Engineer: The target is a metal-sensitive transcriptional regulator from Methylobacterium: MIRRLGRIEGQVRGLRAMVEADRHCLDEIQQIRAMTAALREVGLLIIDQHVTEGLRLAARDQDREAVMADLLRVLRAAMAEAG

The starting nanobody, numbered sequentially along its chain, is: QVQLVESGGGLVQAGGSLRLSCAVSGRTDGIYLMGWFRQAPGKEREFVATIIVGINLPLYADSVKGRFTISRDTAKNMVFLQMNSLKIEDTALYYCAVIRLVIDSSTGREVLSLYWGQGTQVTVSS

Folding the sequences together gives this model.
Amino acid sequence: MIRRLGRIEGQVRGLRAMVEADRHCLDEIQQIRAMTAALREVGLLIIDQHVTEGLRLAARDQDREAVMADLLRVLRAAMAEAG
Amino acid sequence: QVQLVESGGGLVQAGGSLRLSCAVSGRTDGIYLMGWFRQAPGKEREFVATIIVGINLPLYADSVKGRFTISRDTAKNMVFLQMNSLKIEDTALYYCAVIRLVIDSSTGREVLSLYWGQGTQVTVSS
Repeated sequence: MIRRLGRIEGQVRGLRAMVEADRHCLDEIQQIRAMTAALREVGLLIIDQHVTEGLRLAARDQDREAVMADLLRVLRAAMAEAG
Repeated sequence: QVQLVESGGGLVQAGGSLRLSCAVSGRTDGIYLMGWFRQAPGKEREFVATIIVGINLPLYADSVKGRFTISRDTAKNMVFLQMNSLKIEDTALYYCAVIRLVIDSSTGREVLSLYWGQGTQVTVSS
């Protein structure tokens, strides 16, 4: 995850350089699309990590009420982002 | 009540393939997650693959990525696990699981409820 964020930081710096150099707007838009895709990948990794951990904890039946409440919040956030 | 019936387990040689099926019946409205866990003897039950139903997002454990594929038949309320390139360490009892949103009648709160099948045995031999 941190390595992916580092690449996104580089993409932001690249976009800033394009704007400073007055590059064609299509180059800038394409960079924005790449950055958006990269951020969505990070979002999916975050969802994956938390849902997987929540399911592992729920399977053990330990603190199940709290685990399920947290999982519901994460799933609702994930579905709101998609919709 | 949600009911889960797994099928498709069996004995297979390493490198082989199996397809697991799970029929989901009963109270099926409000399902958020459908998928598969497994448990080898003496080990904790572990995540294998799930689908987040609302966004149709498949999730896989690192140990099965690229070898296993989860899919659904929404019309029949079925979930499948295609297992390819099976390894000896894939030997386990495989459980279908569903997480459904329900209303707790005593509090009126929305809560998630977890349902398990009885499991189907997968045995991979060398």

All structures and outcomes here are computed predictions, so real binding may differ.

What happens with the CDR3 swaps S113K and L114M?

Analyst: This mutant is predicted to bind better and becomes the current lead. Binder L114 lies against target A58 and M68, while the more flexible methionine keeps A58 and reaches target Q62. Binder position 113 has no stable contact as serine or lysine, but framework E44 gains a salt bridge to target R60. Either swap could account for the gain.

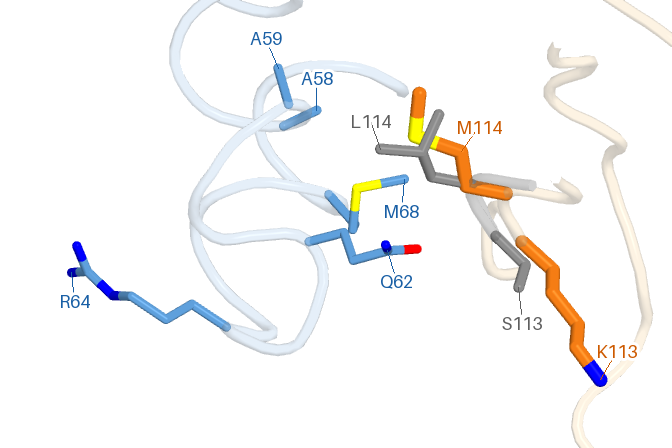
Binder swaps L114M and S113K are shown with old side chains in gray, new ones in orange, and target A58, Q62 and M68 in blue. These views use one predicted model apiece and draw its polar contacts as dashes; the text follows the consensus of the predictions, so the two can differ.

Engineer: How about I55D in CDR2 with I99W in CDR3?

Analyst: Computed binding drops sharply, and no reliable bound arrangement emerges. In the current lead, binder I55 rests on target A82, and binder I99 just grazes target L55 and L71. Aspartate may put a charge against a nonpolar surface, and tryptophan may need more room than those leucines leave.

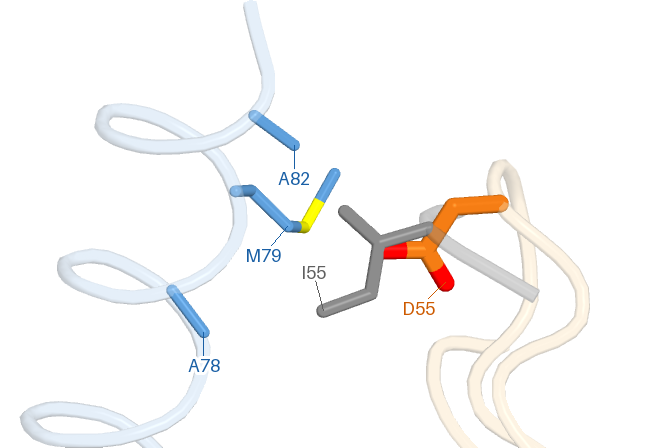
The binder's I55D swap appears with target A78, M79 and A82.

Engineer: What do E110N and L112Y, both in CDR3, do?

Analyst: They are predicted to be severely damaging. The current lead pairs binder E110 with target R76 in a salt bridge and sets binder L112 against target L71 and L72. Asparagine removes the charge, while tyrosine adds bulk and a hydroxyl near the leucines. Both are plausible costs, though the mutant's placement is too uncertain to check.

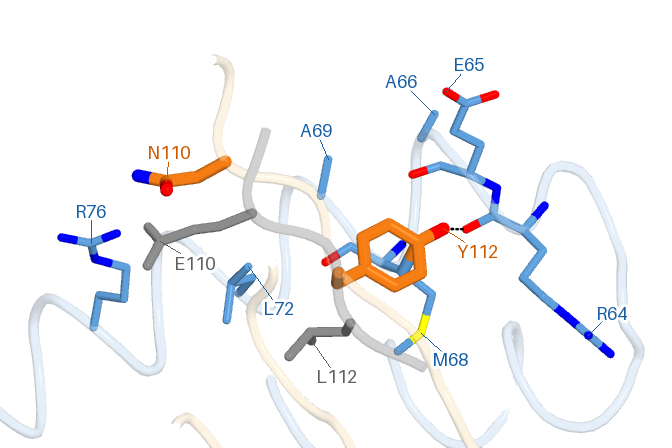
Binder swaps L112Y and E110N are drawn with target residues including M68, L72 and R76.

Engineer: And I55S together with M114F?

Analyst: That mutant is predicted to bind worse. Binder I55 touches target A82, whereas the small, polar serine finds no lasting partner. At binder position 114, phenylalanine keeps target A58 but exchanges Q62 for M68. The lost nonpolar contact or the stiffer ring could be responsible.

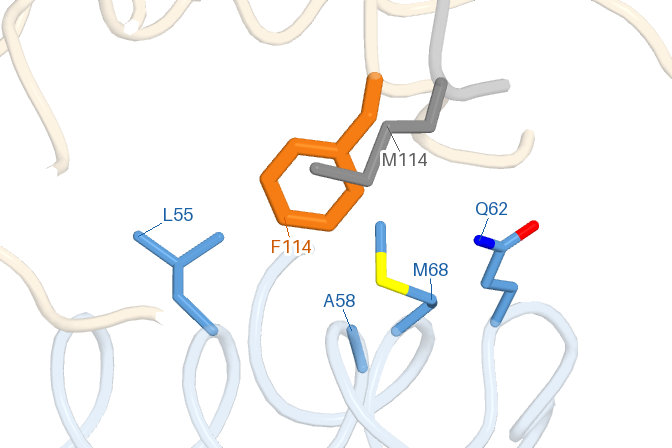
The binder's M114F swap is shown among target L55, A58, Q62 and M68.

Engineer: What about L57A in CDR2 and L101F in CDR3?

Analyst: The calculation disfavors the pair. Shortening binder L57 to alanine gives up its contact with target L44. Binder position 101 meets target L72 with either side chain, so the ring adds no new partner that might make up for the loss.

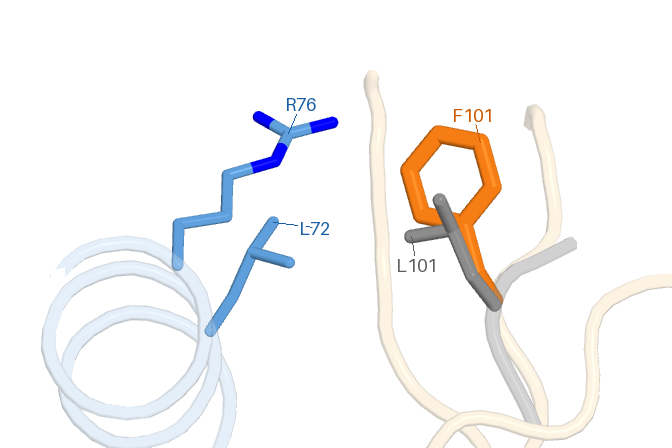
Target L72 and R76 accompany the binder's L101F swap.

Engineer: Suppose CDR2 takes L59E and CDR3 takes L101I.

Analyst: That is predicted to weaken binding greatly, leaving no dependable model of the complex. Binder L59 sits against target D48 and V51, so glutamate would probably face a like charge and cover the valine poorly. Isoleucine might also alter how binder position 101 fits against target L72.

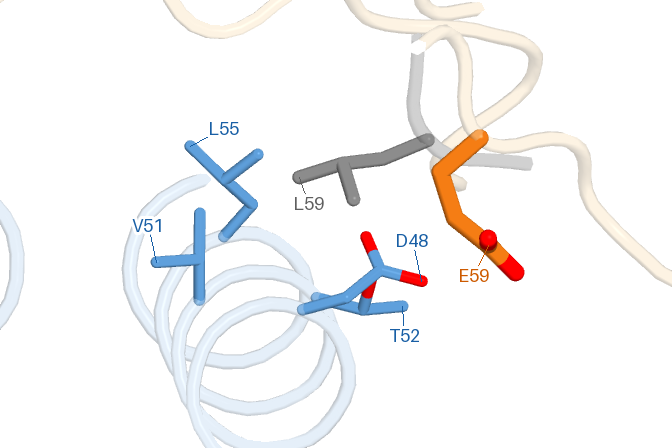
The binder's L59E swap is pictured with target D48, V51, T52 and L55.

Engineer: How does T50S in CDR2 fare alongside L112D?

Analyst: Computed binding goes far down, and the nanobody cannot be placed with confidence. Serine lacks a methyl group that may help binder T50 contact target L55. The more drastic chemical change is at binder position 112, where aspartate would have to shed water to sit against target L71 and L72.

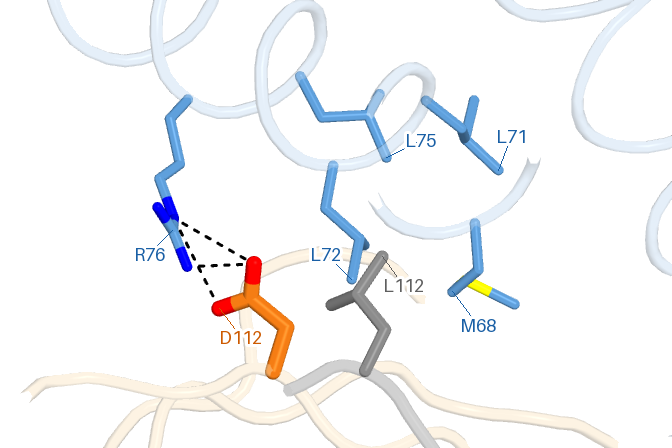
The binder's L112D swap is seen with target M68, L71, L72 and L75.

Engineer: What comes of Y32D in CDR1 plus L101Q?

Analyst: The pair is predicted to be tolerated, with binding about unchanged, so the current lead stays. Binder Y32 leans on target L72 and L75, while aspartate only brushes those leucines and target M79. Glutamine at binder position 101 still reaches target L72. These positions may be exposed enough for polar groups to stay in water.

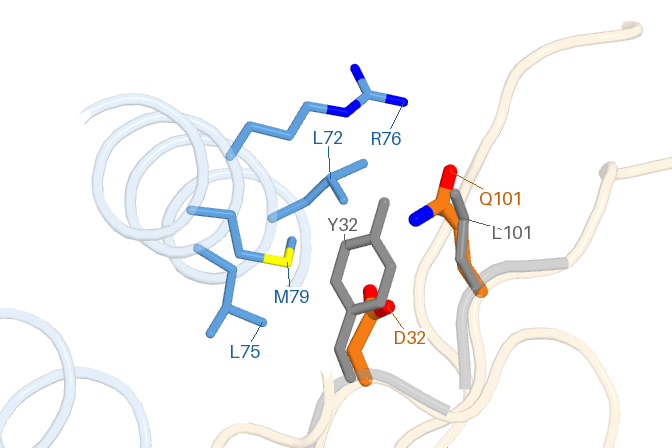
Binder swaps Y32D and L101Q appear beside target L72, L75, R76 and M79.

Engineer: And the CDR2 combination of T50W and L59Q?

Analyst: It is strongly disfavored by the calculation, which settles on no convincing complex. Binder T50 already touches target L55, so a much larger tryptophan could crowd it. Glutamine also makes binder position 59 more polar where leucine covers target D48 and V51.

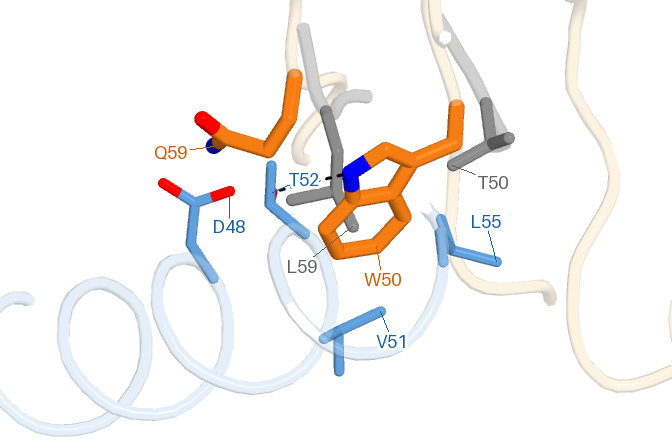
Binder swaps T50W and L59Q are displayed with target D48, V51, T52 and L55.

Engineer: What if two leucines become isoleucines, L33I in CDR1 and L112I in CDR3?

Analyst: Computed binding goes down. Binder L33 presses on target L55 and L75, but isoleucine only skims target V51 and L55. Binder position 112 keeps target L72 and trades L71 for M68. Elsewhere, binder I55 gains target I47, while binder L101 and M114 lose target L72 and Q62, respectively. Since the swaps preserve size and nonpolar character, shape seems to matter.

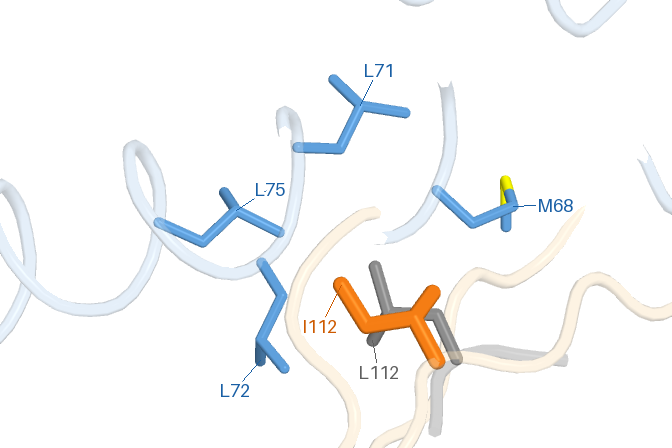
The binder's L112I swap is drawn among target M68, L71, L72 and L75.

Engineer: How about G54F in CDR2 with L112W?

Analyst: This mutant is predicted to bind far worse, with no trustworthy docking arrangement. Binder G54 has only a glancing contact with target M79, and adding a ring could clash or strain the loop. Tryptophan may overfill the space binder L112 occupies beside target L71 and L72.

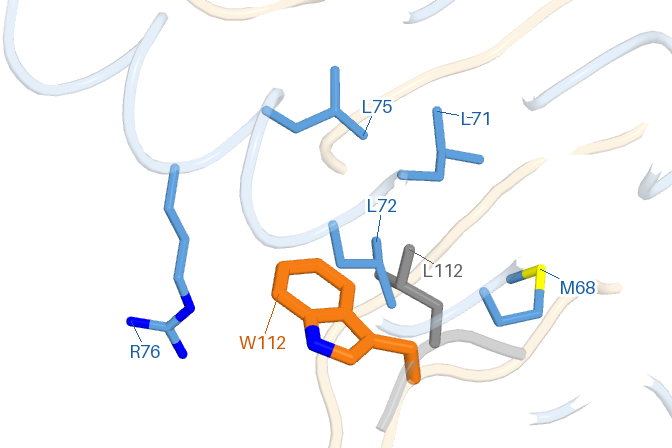
Target M68, L71, L72 and L75 are shown around the binder's L112W swap.

Engineer: What do the adjacent CDR1 swaps Y32E and L33F do?

Analyst: They are predicted to strengthen binding, and both enter the current lead. Binder F33 keeps leucine's contacts with target L55 and L75 and extends to target V51 and L71. Binder E32 retains target L75 but lets go of L72, and binder I52 loses target L75. The ring plausibly fills the nonpolar surface between helices more fully, although its effect cannot be separated from the glutamate's.

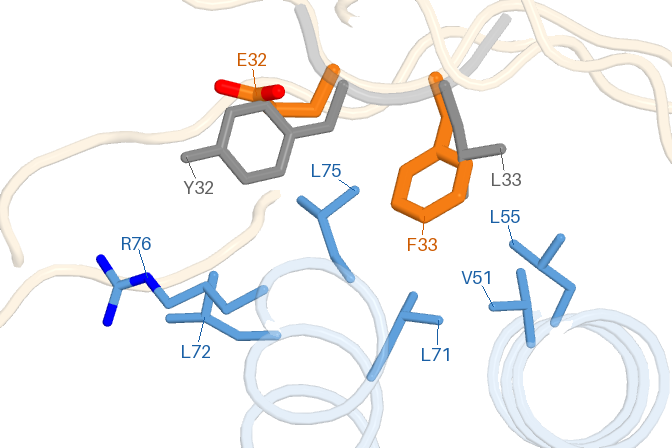
Binder swaps L33F and Y32E are pictured with target V51, L55, L71, L72 and L75.

Engineer: What follows from T50K and G54S?

Analyst: They are predicted to be highly damaging, and the binding geometry becomes uncertain. Lysine would bring a long, charged side chain to where binder T50 meets target L55. Serine could also restrict the backbone at binder G54, which lightly touches target M79.

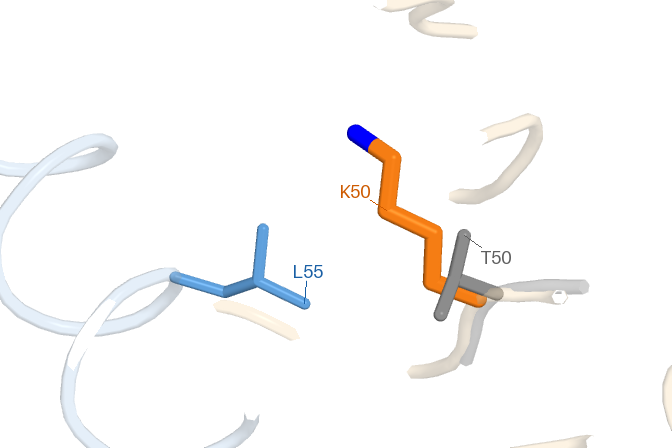
The binder's T50K swap is shown with target L55.

Engineer: And I52L with L59P, both in CDR2?

Analyst: The mutant is disfavored by the calculation. Binder position 52 stays on target V51, while proline at binder position 59 keeps V51 and shifts from target D48 to L55. Binder L57 picks up target D48 and binder W116 picks up target Q62, but binder F33 loses V51. These exchanges do not clearly explain the decline; proline may distort the backbone.

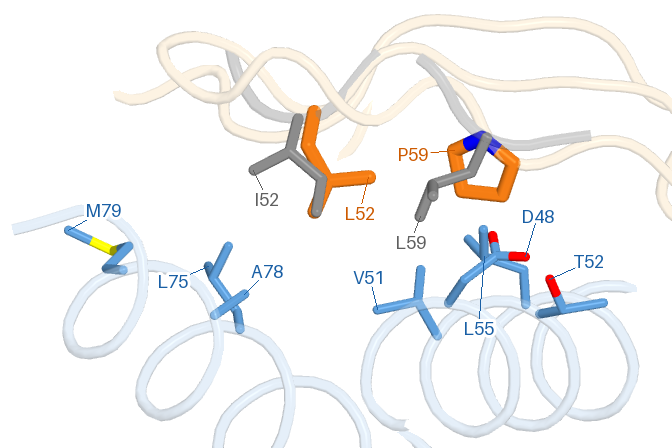
Binder swaps L59P and I52L appear with target residues including D48, V51, L55 and L75.

Engineer: How do L59N and I99W fare together?

Analyst: Computed binding falls steeply, without a credible bound structure. Asparagine is more polar than binder L59 and may cover target D48 and V51 less well. Binder I99 only grazes target L55, M68 and L71, yet both mutants with tryptophan there fare badly, which suggests that light contact need not mean spare room.

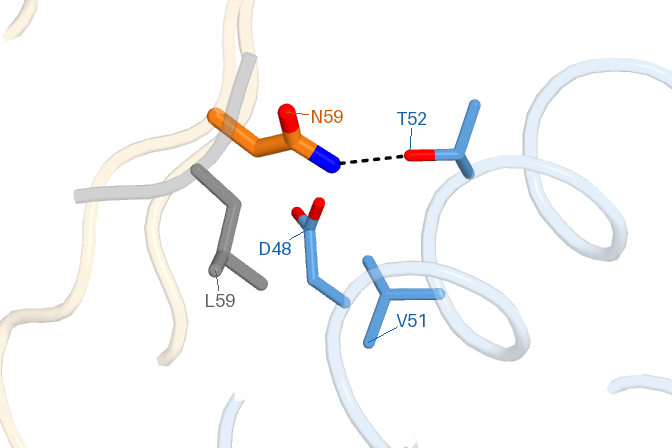
The binder's L59N swap is displayed beside target D48, V51 and T52.

Engineer: What about I52R and K113Y?

Analyst: That pair is predicted to bind much worse, and its contacts cannot be assigned reliably. Arginine would introduce a bulky, charged group where binder I52 rests on target V51. Binder K113 merely brushes target M68, so I52R seems the likelier cause, though tyrosine could contribute.

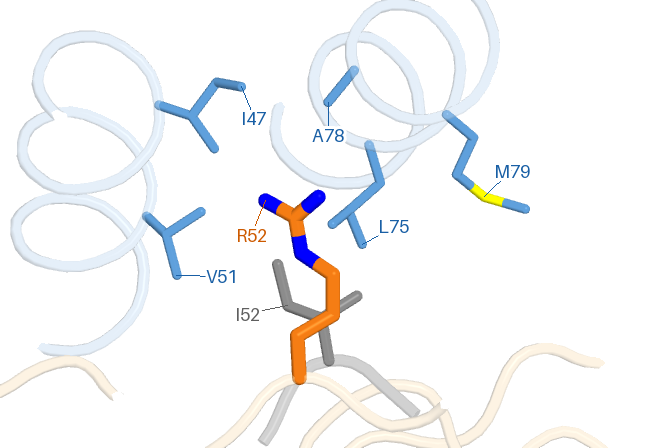
Target I47, V51, L75, A78 and M79 are drawn with the binder's I52R swap.

Engineer: What happens with E32Y, restoring the starting residue, plus L101I?

Analyst: It is predicted to weaken binding. Binder Y32 keeps target L75 and adds M79, binder I101 keeps target L72 and adds L75, and binder L112 gains target M68. Meanwhile, framework F47 loses target R56. The contacts offer no clear explanation, and touching more of the target evidently does not ensure a better prediction.

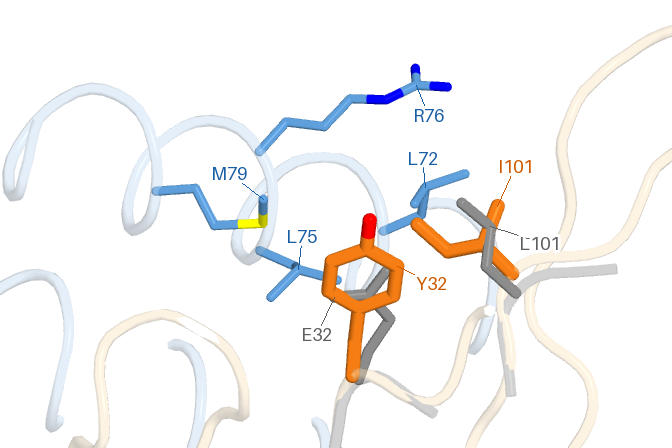
Binder swaps E32Y and L101I are seen with target L72, L75, R76 and M79.

Engineer: How about L59F with the CDR3 swap R100K?

Analyst: This mutant is predicted to be advantageous and becomes the current lead. Binder F59 meets target D48 and V51, as leucine does, and binder position 100 has no persistent contact before or after. Binder I52 regains target L75 and binder W116 gains target Q62, while binder F33, F47 and I55 lose target V51, R56 and A82, respectively. The broader ring may cover its patch better, but an indirect effect of lysine remains possible.

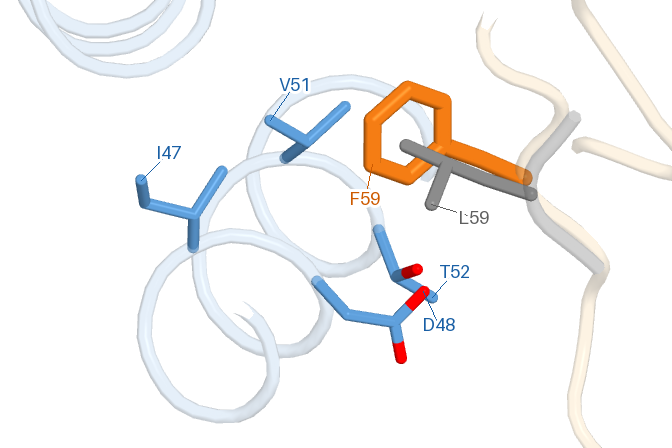
The binder's L59F swap is shown beside target I47, D48, V51 and T52.

Engineer: And I52M combined with I99Y?

Analyst: The calculation heavily disfavors it and gives no well-defined complex. Methionine could change how binder position 52 sits on target L75. Tyrosine replaces binder I99, which skims target L55, M68 and L71, and may cause the same crowding suspected for tryptophan.

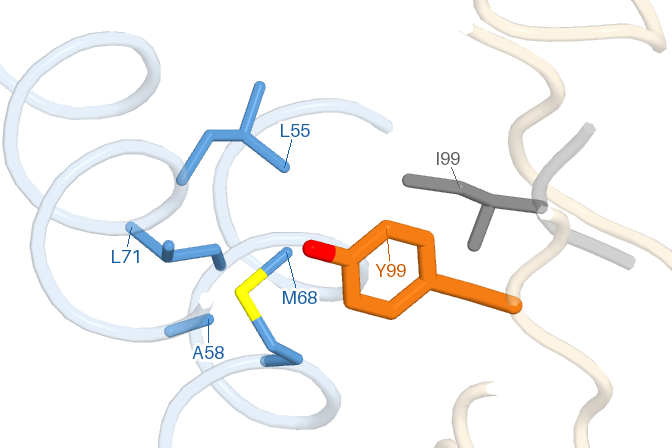
The binder's I99Y swap appears among target L55, A58, M68 and L71.

Engineer: Which design comes out best overall?

Analyst: The one carrying Y32E, L33F, L59F, R100K, S113K and L114M. It is predicted to bind far better than the starting nanobody, with moderate confidence in the modelled interface. Its sequence is: QVQLVESGGGLVQAGGSLRLSCAVSGRTDGIEFMGWFRQAPGKEREFVATIIVGINLPFYADSVKGRFTISRDTAKNMVFLQMNSLKIEDTALYYCAVIKLVIDSSTGREVLKMYWGQGTQVTVSS

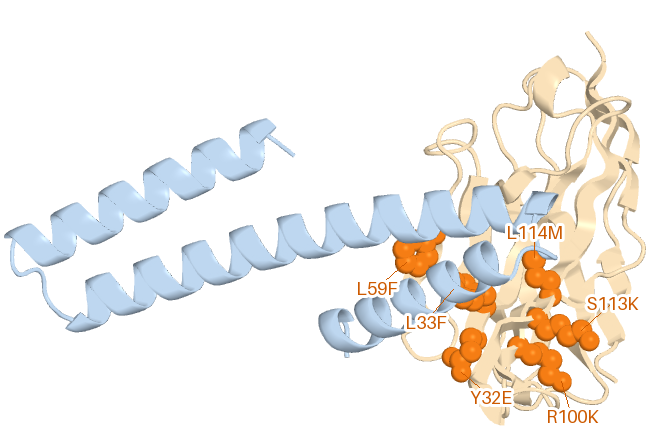
The whole final complex shows the target in pale blue and the binder in pale orange, with side chains that differ from the start as orange spheres.

Engineer: So what does this target want from a binder?

Analyst: The predictions favor closely fitted nonpolar side chains across its helices. Binder F33 spans target L55, L71 and L75, binder F59 covers target D48 and V51, and binder L112 lies on target L71 and L72. Flexible binder M114 reaches target A58, Q62 and M68, while binder I52 and I55 meet target L75 and M79. Framework aromatics F37, F47 and W116 extend that surface, and salt bridges join binder E110 to target R76 and binder K65 to target D48.

Because every mutant carries two swaps, preferences at single positions are inferences. On the binder, the predictions favor keeping compact threonine at 50, isoleucine at 99 and leucine at 112, while allowing an acidic residue at 32 and glutamine at 101. They argue against large rings at 50, 99 and 112, charges at 50, 52, 55 and 112, and polar side chains or proline at 59.